# Substitutions in a minibinder against a bacterial VRR-NUC domain

The chemical problem at this site is to cover a broad patch of leucine and phenylalanine side chains while accommodating the positive charges and exposed backbone around it. The target is a bacterial VRR-NUC domain-containing protein, and the site spans strands, loops and a helix. The binder is a 90-residue minibinder.

Target sequence: MSLEKALEKRLTNEVKKMKGLALKFWCVSFTGFPDRVVLIPLGKIFFIEFKDTGKKLSKRQELVHKLLIKLGFQVWVIDTQELLTGFLNAAKG

Starting binder sequence: MKDRKFEVTATDKDGEKATVTLIVYGDKGNSVMTSNQPEDSEALVLLYALHAVAVQIAEKFKLSPETMLELMKALGEKYGYKVEIKEIKQ

A model of the two together, with the target as the first chain:
């Protein structure tokens, strides 16, 4: 099982414990857009990009992430179990 | 059942606008967004973010296209952006 698949499974399970939803979306035809969103009560929204070990964001992903952050969205790039734990702790607060 | 088309316009905090066509297939909120505007537009990125959230909620909870569109509008307003929606009649 790839690191990305393991991170996704853990994200989904842990977010469910928080009464939230971790969703992978497909219908975005916009290159570089994050492919996952986490919704947590009371209106918390996080965009998630998982990366396997050694993989970097493309230039297009970097641009789109910067624009999302400028708009006020949180965007997390997660490539380790430790960073996923950090995200989960931040999502609780 | 024929596809429904909507014109969706977001106005950013500087007053710049982006407009997309949202095509809704059927009655379950299945939809795609199309645009010929520059992909580095802040308002365009906003519209794609709003659609990504709203369409996944609508699909998961089997909400109507109208409810999906209201979610997009409400989410845009939550982030301080004006979102306008107009159905395009054929």
């Amino acid at each position: 099982m790839s690191l990305e698949k393991a991170l996704e499974k853990r994200l989904t399970n842990e977010v469910k414990k928080m009464k939230g939803l971790a969703l992978k979306f497909w219908c975005v035809s916009f290159t570089g857009f994050p492919d996952r969103v986490v919704l947590i009560p009371l209106g918390k929204i996080f965009f998630i990009e998982f990366k396997d070990t050694g993989k970097k964001l493309s230039k297009r992903q970097e641009l789109v992430h910067k624009l999302l952050i400028k708009l006020g969205f949180q965007v997390w790039v997660i490539d380790t179990q430790e960073l996923l734990t950090g995200f989960l702790n931040a999502a609780k607060g | 059942m024929k596809d429904r088309k909507f014109e969706v316009t977001a106005t950013d905090k500087d007053g710049e606008k982006a407009t997309v066509t949202l095509i809704v297939y059927g009655d379950k909120g299945n939809s795609v967004m199309t645009s010929n505007q520059p992909e580095d537009s802040e308002a365009l990125v906003l519209l794609y973010a709003l659609h990504a959230v709203a369409v996944q909620i609508a699909e998961k909870f089997k909400l109507s296209p109208e409810t999906m569109l209201e979610l997009m509008k409400a989410l845009g307003e939550k982030y301080g952006y004006k979102v306008e929606i107009k159905e395009i009649k054929q």

All structures and changes in binding described here are computed, and none is measured. Each mutant is built from, and compared with, the working design, meaning the best binder so far. Substitutions are always in the binder.

## E39→V and V53→T

Predicted affinity for the E39→V, V53→T mutant goes down sharply. Binder loop residue E39 normally rests against target F30 and R60, holding R60 with a salt bridge and a backbone hydrogen bond. Valine cannot pair with that charge, and threonine adds polarity where V53, in the binder's first helix, grazes hydrophobic target strands. The mutant has no reliable pose, so either could be responsible.

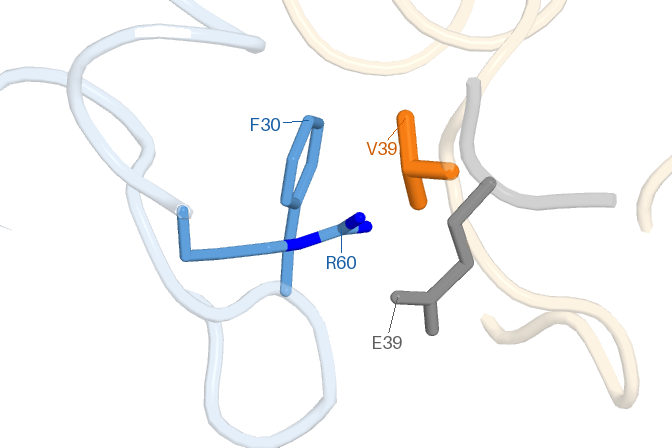
E39→V beside target F30 and R60, with the old side chain gray, the new one orange and target residues blue. Throughout, dashed lines are the polar contacts of just the one model drawn; some don't hold up in repeat predictions, and the text doesn't count them.

## E39→P and L75→M

For binding the target, E39→P with L75→M presumably makes the binder far inferior to the working design. Proline removes the charge facing target R60 and constrains the loop backbone. L75, in the binder's second helix, only brushes target I45. The mutant cannot be placed with confidence, leaving methionine's effect unclear.

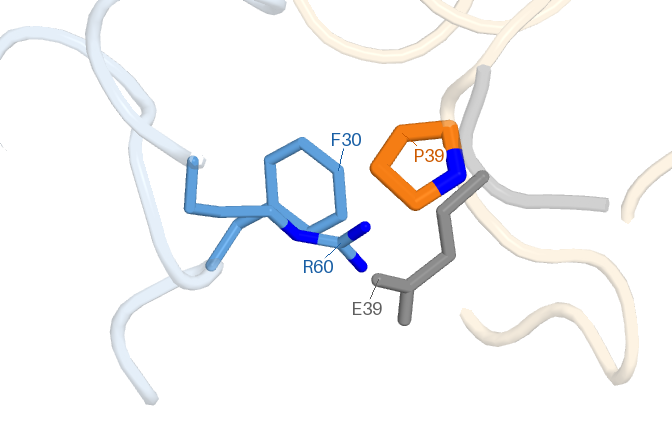
E39→P beside target F30 and R60.

## Y48→K and Y79→W

The predicted effect of Y48→K with Y79→W is strongly unfavorable for binding. First-helix Y48 lies against target F30 and F33, and second-helix Y79 against target I45, G72 and F73. Lysine would bring charge to an aromatic patch and tryptophan would need more room, though no dependable pose confirms either explanation.

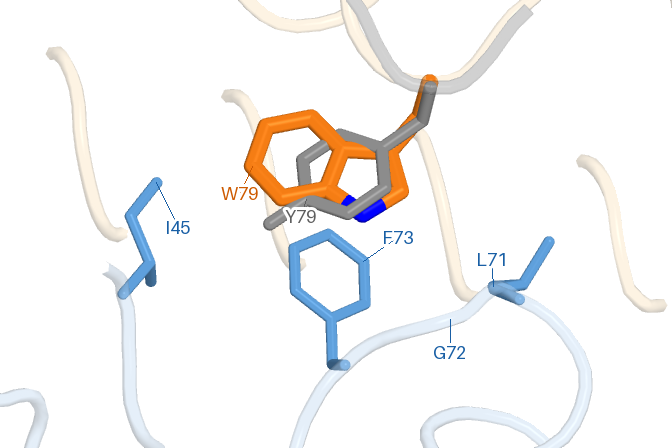
Y79→W near target I45, L71, G72 and F73.

## E39→Q, E42→M, V53→N and Y79→E

The binder bearing E39→Q, E42→M, V53→N and Y79→E is expected to engage the target far less tightly than the working design does. It gives up the charge facing target R60, replaces a first-helix glutamate touching target K70 and L71, and puts polar groups at 53 and 79, which face hydrophobic surface. Its placement is uncertain.

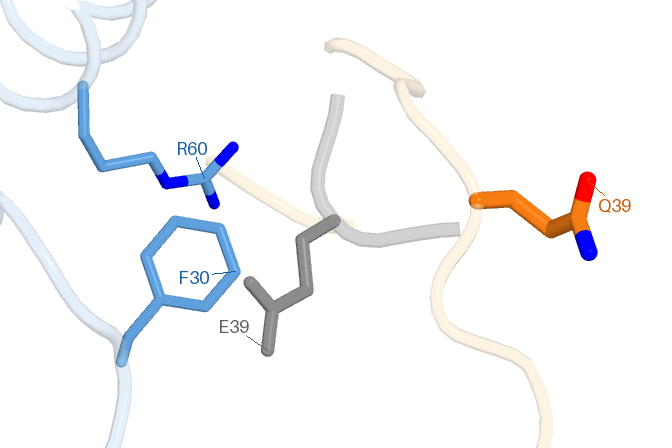
E39→Q near target F30 and R60, with the mutant laid onto the earlier design's pose.

## E39→Q and F61→W

Under E39→Q and F61→W, predicted affinity moves downward. Binder Q39 keeps target F30 and hydrogen-bonds to the backbone of target S29 and T31, but loses R60. In the first helix, W61 fails to keep phenylalanine's contact with target L21, while binder V53 settles against target L39. The new contacts apparently do not repay the losses.

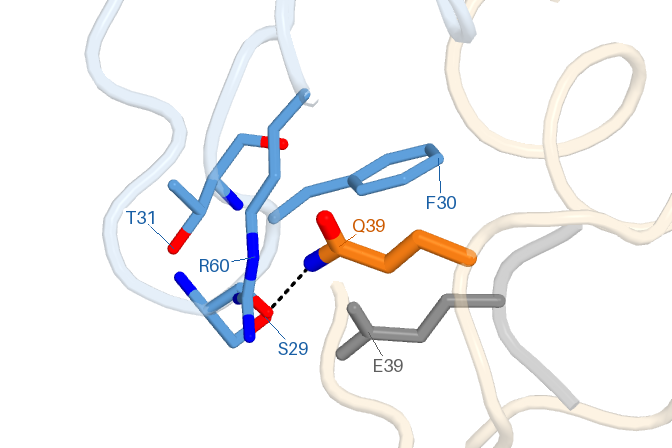
E39→Q among target S29, F30, T31 and R60.

## E39→D and Y79→E

E39→D with Y79→E yields a binder predicted to grip the target much less firmly than the working design. Aspartate keeps the charge but may be too short to reach target R60, and glutamate replaces the ring lying against target F73. Without a trustworthy pose, both explanations stay tentative.

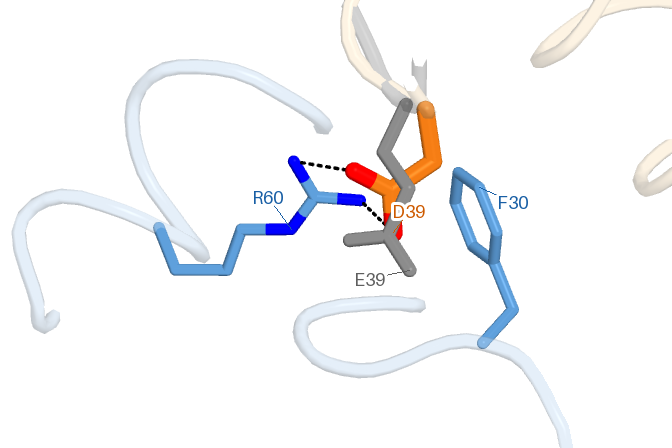
E39→D beside target F30 and R60.

## E42→I, L44→F, A52→L and V53→A

Predicted affinity for the E42→I, L44→F, A52→L, V53→A mutant goes down, and its pose is unresolved. Along the first helix, side chains grow at 44, facing target F30, and at 52, facing target F25, while 53 shrinks and 42 loses its charge beside target K70. Shape may matter more than added hydrophobicity.

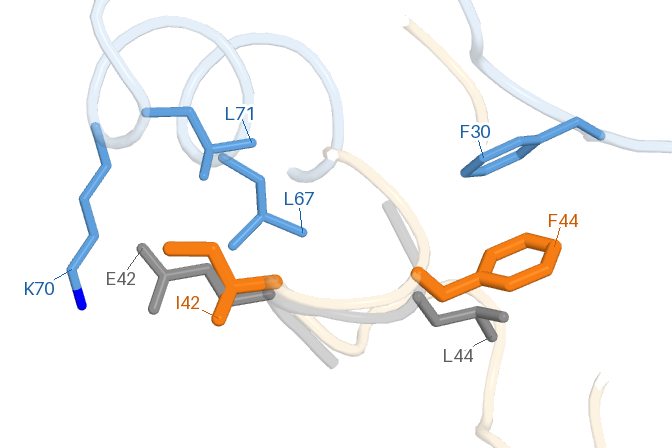
E42→I and L44→F near target F30, L67, K70 and L71.

## Q56→S and K78→R

Together, Q56→S and K78→R presumably make the binder superior to the working design at binding the target. In the second helix, K78 only skims target G43, whereas R78 hydrogen-bonds to its backbone, plausibly helped by arginine's longer reach. First-helix S56 keeps target L23 but gives up F25, and binder E39 loses its backbone hydrogen bond to target R60. Neither substitution is isolated, and both carry forward.

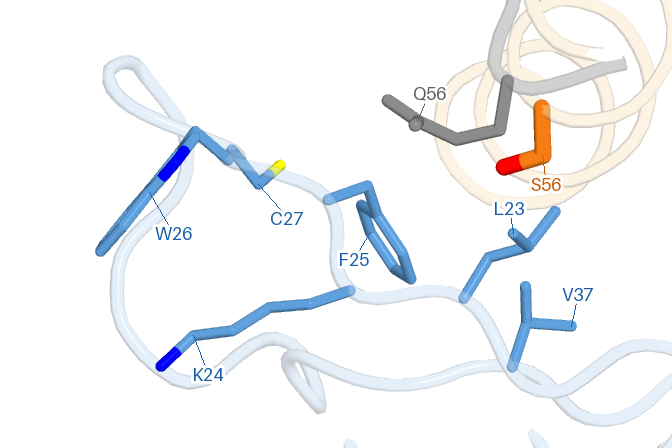
Q56→S near target L23, K24, F25 and V37.

## T34→N and L46→V

The computed effect of T34→N with L46→V is highly unfavorable for binding. T34, on the binder's third strand, has only a glancing contact with target S29, but first-helix L46 sits against target L71 and F73. The shorter valine could leave a gap there, though the model finds no convincing pose.

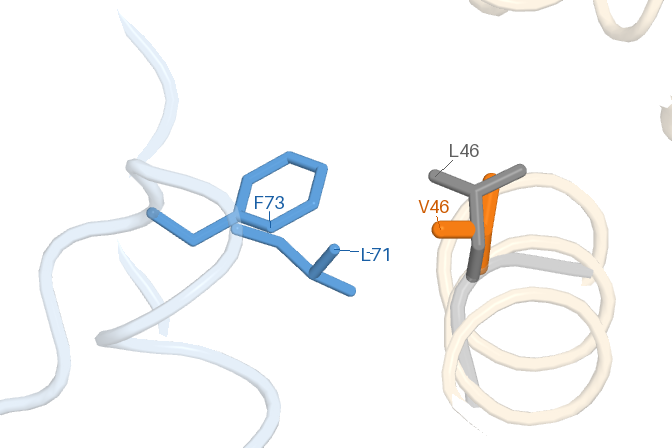
L46→V beside target L71 and F73.

## E42→F and L75→M

The binder bearing E42→F and L75→M is predicted to engage the target much less tightly than the working design does. By now, binder E42 forms a salt bridge with target K70, and binder L75 rests on target I45. Phenylalanine trades that charge for a bulky ring, but the pose is doubtful and methionine may share the blame.

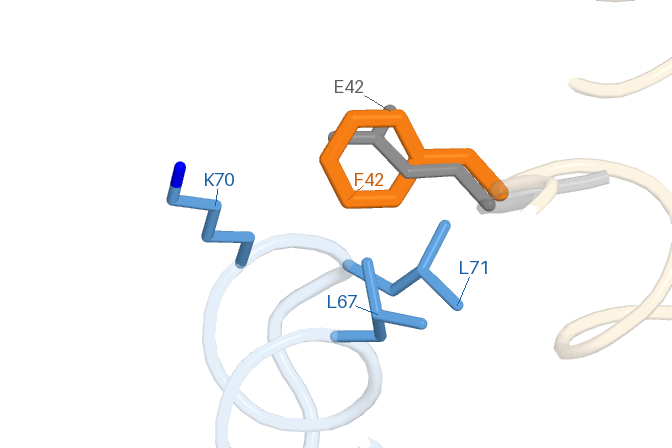
E42→F near target L67, K70 and L71.

## L50→A and V55→Q

Under L50→A and V55→Q, modelled affinity moves upward. Neither first-helix position touches the target consistently, before or after, and binder Y48 loses a contact with target C27. The contacts do not explain the gain. Both substitutions join the working design.

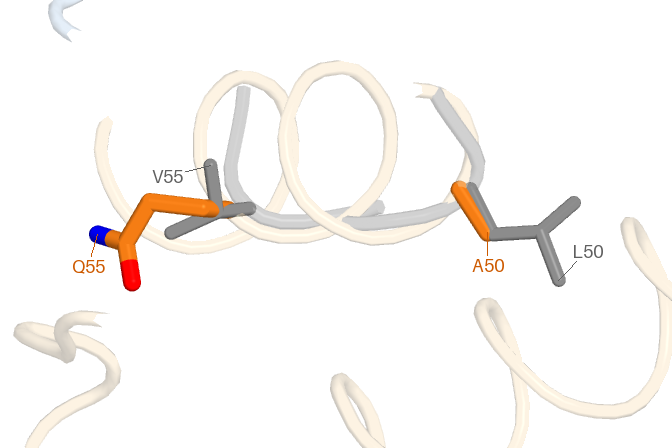
V55→Q and L50→A, with no target residue close enough to be drawn.

## I23→T, E42→L, Q55→N and K73→E

I23→T, E42→L, Q55→N and K73→E yield a binder expected to grip the target more firmly than the working design. Binder L42 gives up the salt bridge to target K70 but keeps touching K70 and L71 and adds target L67, suggesting that leucine fits this helix face. The salt bridge with target R60 passes from binder D40 back to E39.

Binder positions 23 (second strand), 55 (first helix) and 73 (second helix) make no lasting target contact, yet leucine cannot take sole credit. All four substitutions carry forward.

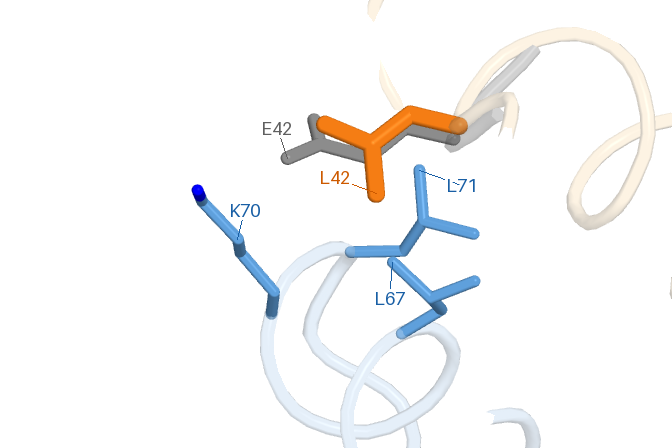
E42→L beside target L67, K70 and L71.

## D40→Q and R78→L

Predicted affinity for the D40→Q, R78→L mutant falls steeply, and no reliable pose emerges. Binder loop residue D40 only grazes target L63 and L67, though glutamine removes a negative charge near target R60. A leucine side chain cannot donate arginine's hydrogen bond to target G43, another plausible cost.

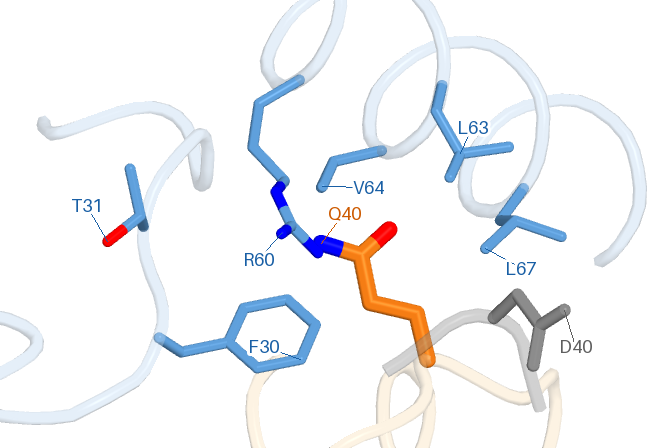
D40→Q near target F30, R60, L63 and L67.

## E39→D, L42→D, L46→W and Y48→V

In binding terms, E39→D, L42→D, L46→W and Y48→V presumably leave the binder far inferior to the working design. Binder D39 loses target F30 and R60, although D40 takes over the salt bridge. Binder D42 pairs with target K70 but drops L67, and W46 keeps target F73 but drops L71. V48 still meets target F30 and F33, without tyrosine's hydrogen bond to target S29.

Elsewhere, binder S35 gains a backbone hydrogen bond to target S29 and V45 reaches target F30, while Y79 loses target G72. Salt bridges apparently cannot offset the poorer fit.

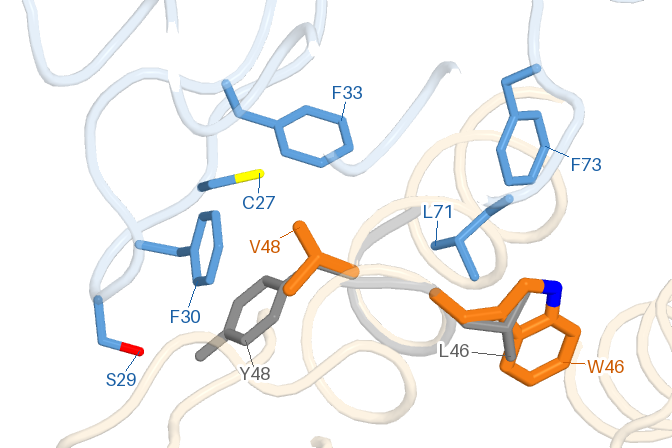
Y48→V and L46→W near target S29, F30, F33, L71 and F73.

## E39→H, L42→R, L46→F and A49→V

The predicted effect of E39→H, L42→R, L46→F and A49→V is severely unfavorable for binding. Histidine removes the acid facing target R60, and arginine puts a like charge beside target K70. Larger side chains at 46 and 49, where first-helix alanine nestles against target F47 and F73, may crowd the interface. No credible pose tests these ideas.

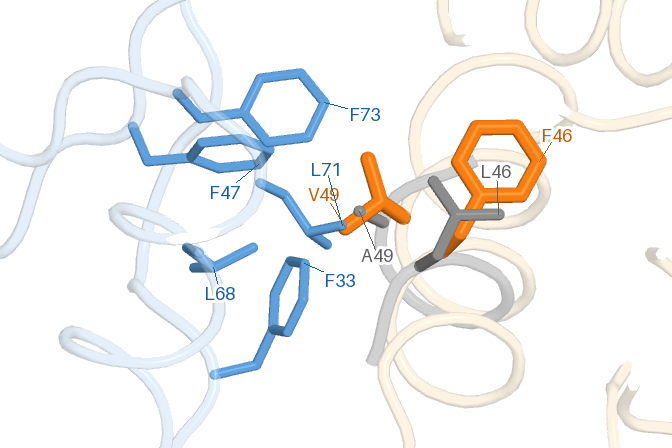
A49→V and L46→F near target F33, F47, L68, L71 and F73.

## S56→V and Y79→N

The binder bearing S56→V and Y79→N is computed to engage the target far less tightly than the working design does. Binder V56 keeps target L23 and adds F25, while N79 keeps target F73 but loses G72. Loss of the tyrosine ring is the likelier cause, though valine is not tested alone.

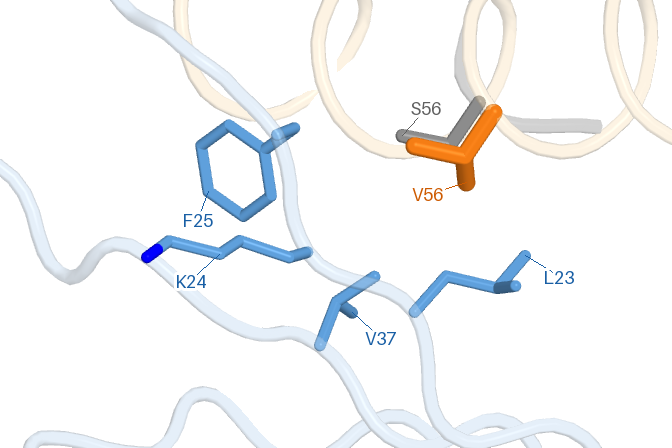
S56→V near target L23, K24, F25 and V37.

## L46→H, Y48→L, A49→V and I57→F

Under L46→H, Y48→L, A49→V and I57→F, predicted affinity moves far downward, with the binder's placement in doubt. These first-helix changes bring polarity to target L71 and F73, remove the hydroxyl facing target S29, and add bulk against target F47 and L39. Any could disturb the fit.

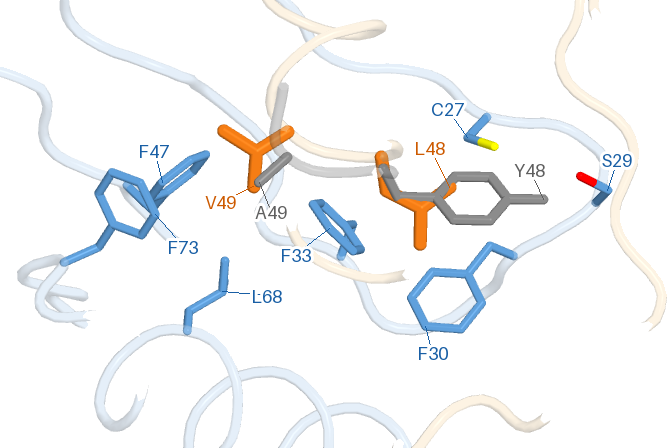
A49→V and Y48→L near target S29, F30, F33, F47 and F73.

## D40→Y and Y79→L

D40→Y with Y79→L yields a binder predicted to grip the target far less firmly than the working design. Binder Y40 spreads over target F30, R60, L63 and V64 and hydrogen-bonds to the backbone of target T31, while Y48 gains target C27. However, binder E39 loses target R60, M33 loses its backbone hydrogen bond to target S29, and L79 keeps target F73 but not G72. The new ring may displace more useful interactions than it supplies.

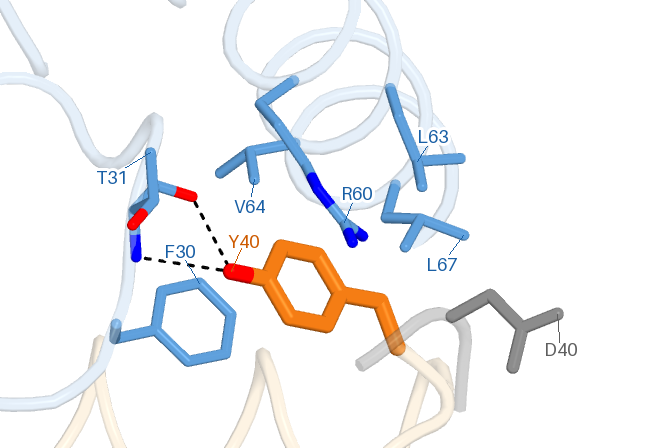
D40→Y among target F30, T31, R60, L63 and V64.

## V32→E and F61→N

Predicted affinity for the V32→E, F61→N mutant drops heavily. Binder V32, on the third strand, rests against target V28, and binder F61 against target L21. Neither polar replacement holds a contact, although binder V45 gains target F30. These hydrophobic contacts at the edges probably matter, but their shares are unknown.

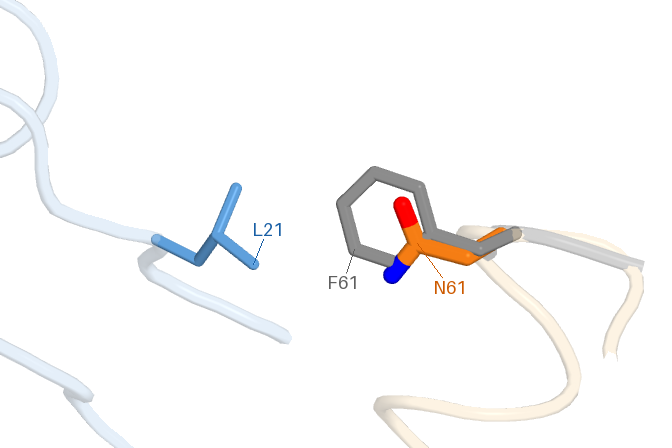
F61→N beside target L21.

## What the target wants

The best design carries I23→T, E42→L, L50→A, V55→N, Q56→S, K73→E and K78→R. Its predicted binding is far better than the start's, and its interface is modelled with confidence.

Final binder sequence: MKDRKFEVTATDKDGEKATVTLTVYGDKGNSVMTSNQPEDSLALVLLYAAHAVANSIAEKFKLSPETMLELMEALGERYGYKVEIKEIKQ

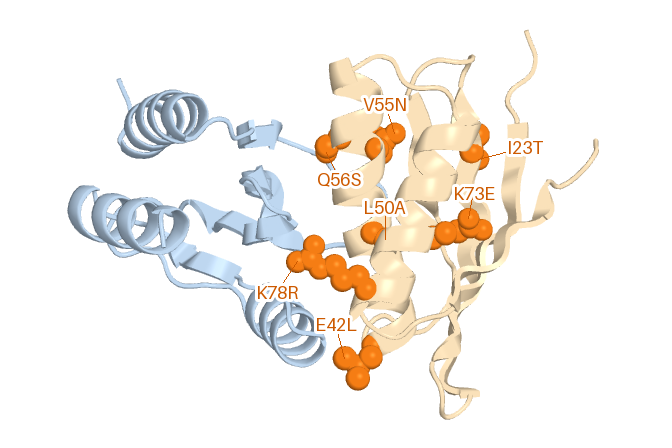
The final complex, with the target pale blue, the binder pale orange and side chains that differ from the start as orange spheres.

The predictions favor a closely fitted hydrophobic first helix. Binder L42, V45 and L46 cover the target's patch of L67, L68, L71 and F73, small A49 meets target F47 and F73, and V53 and I57 meet target L39. Binder Y48 offers a ring to target F30 and F33 and a hydroxyl to target S29. At the edges, the favored binder residues are Y79 against target G72 and F73, F61 against target L21, and V32 against target V28.

The favored polar links run from binder E39 to target R60, from binder R78 to the backbone of target G43, and from binder M33 through a backbone hydrogen bond to target S29.

Every mutant replacing binder E39, L46, Y48, F61 or Y79 fares worse, though substitutions always come in groups, so each position's importance is inferred. The predictions argue against extra bulk at 46 and 49, polar replacements on hydrophobic contacts, and new contacts gained at the expense of the E39 salt bridge.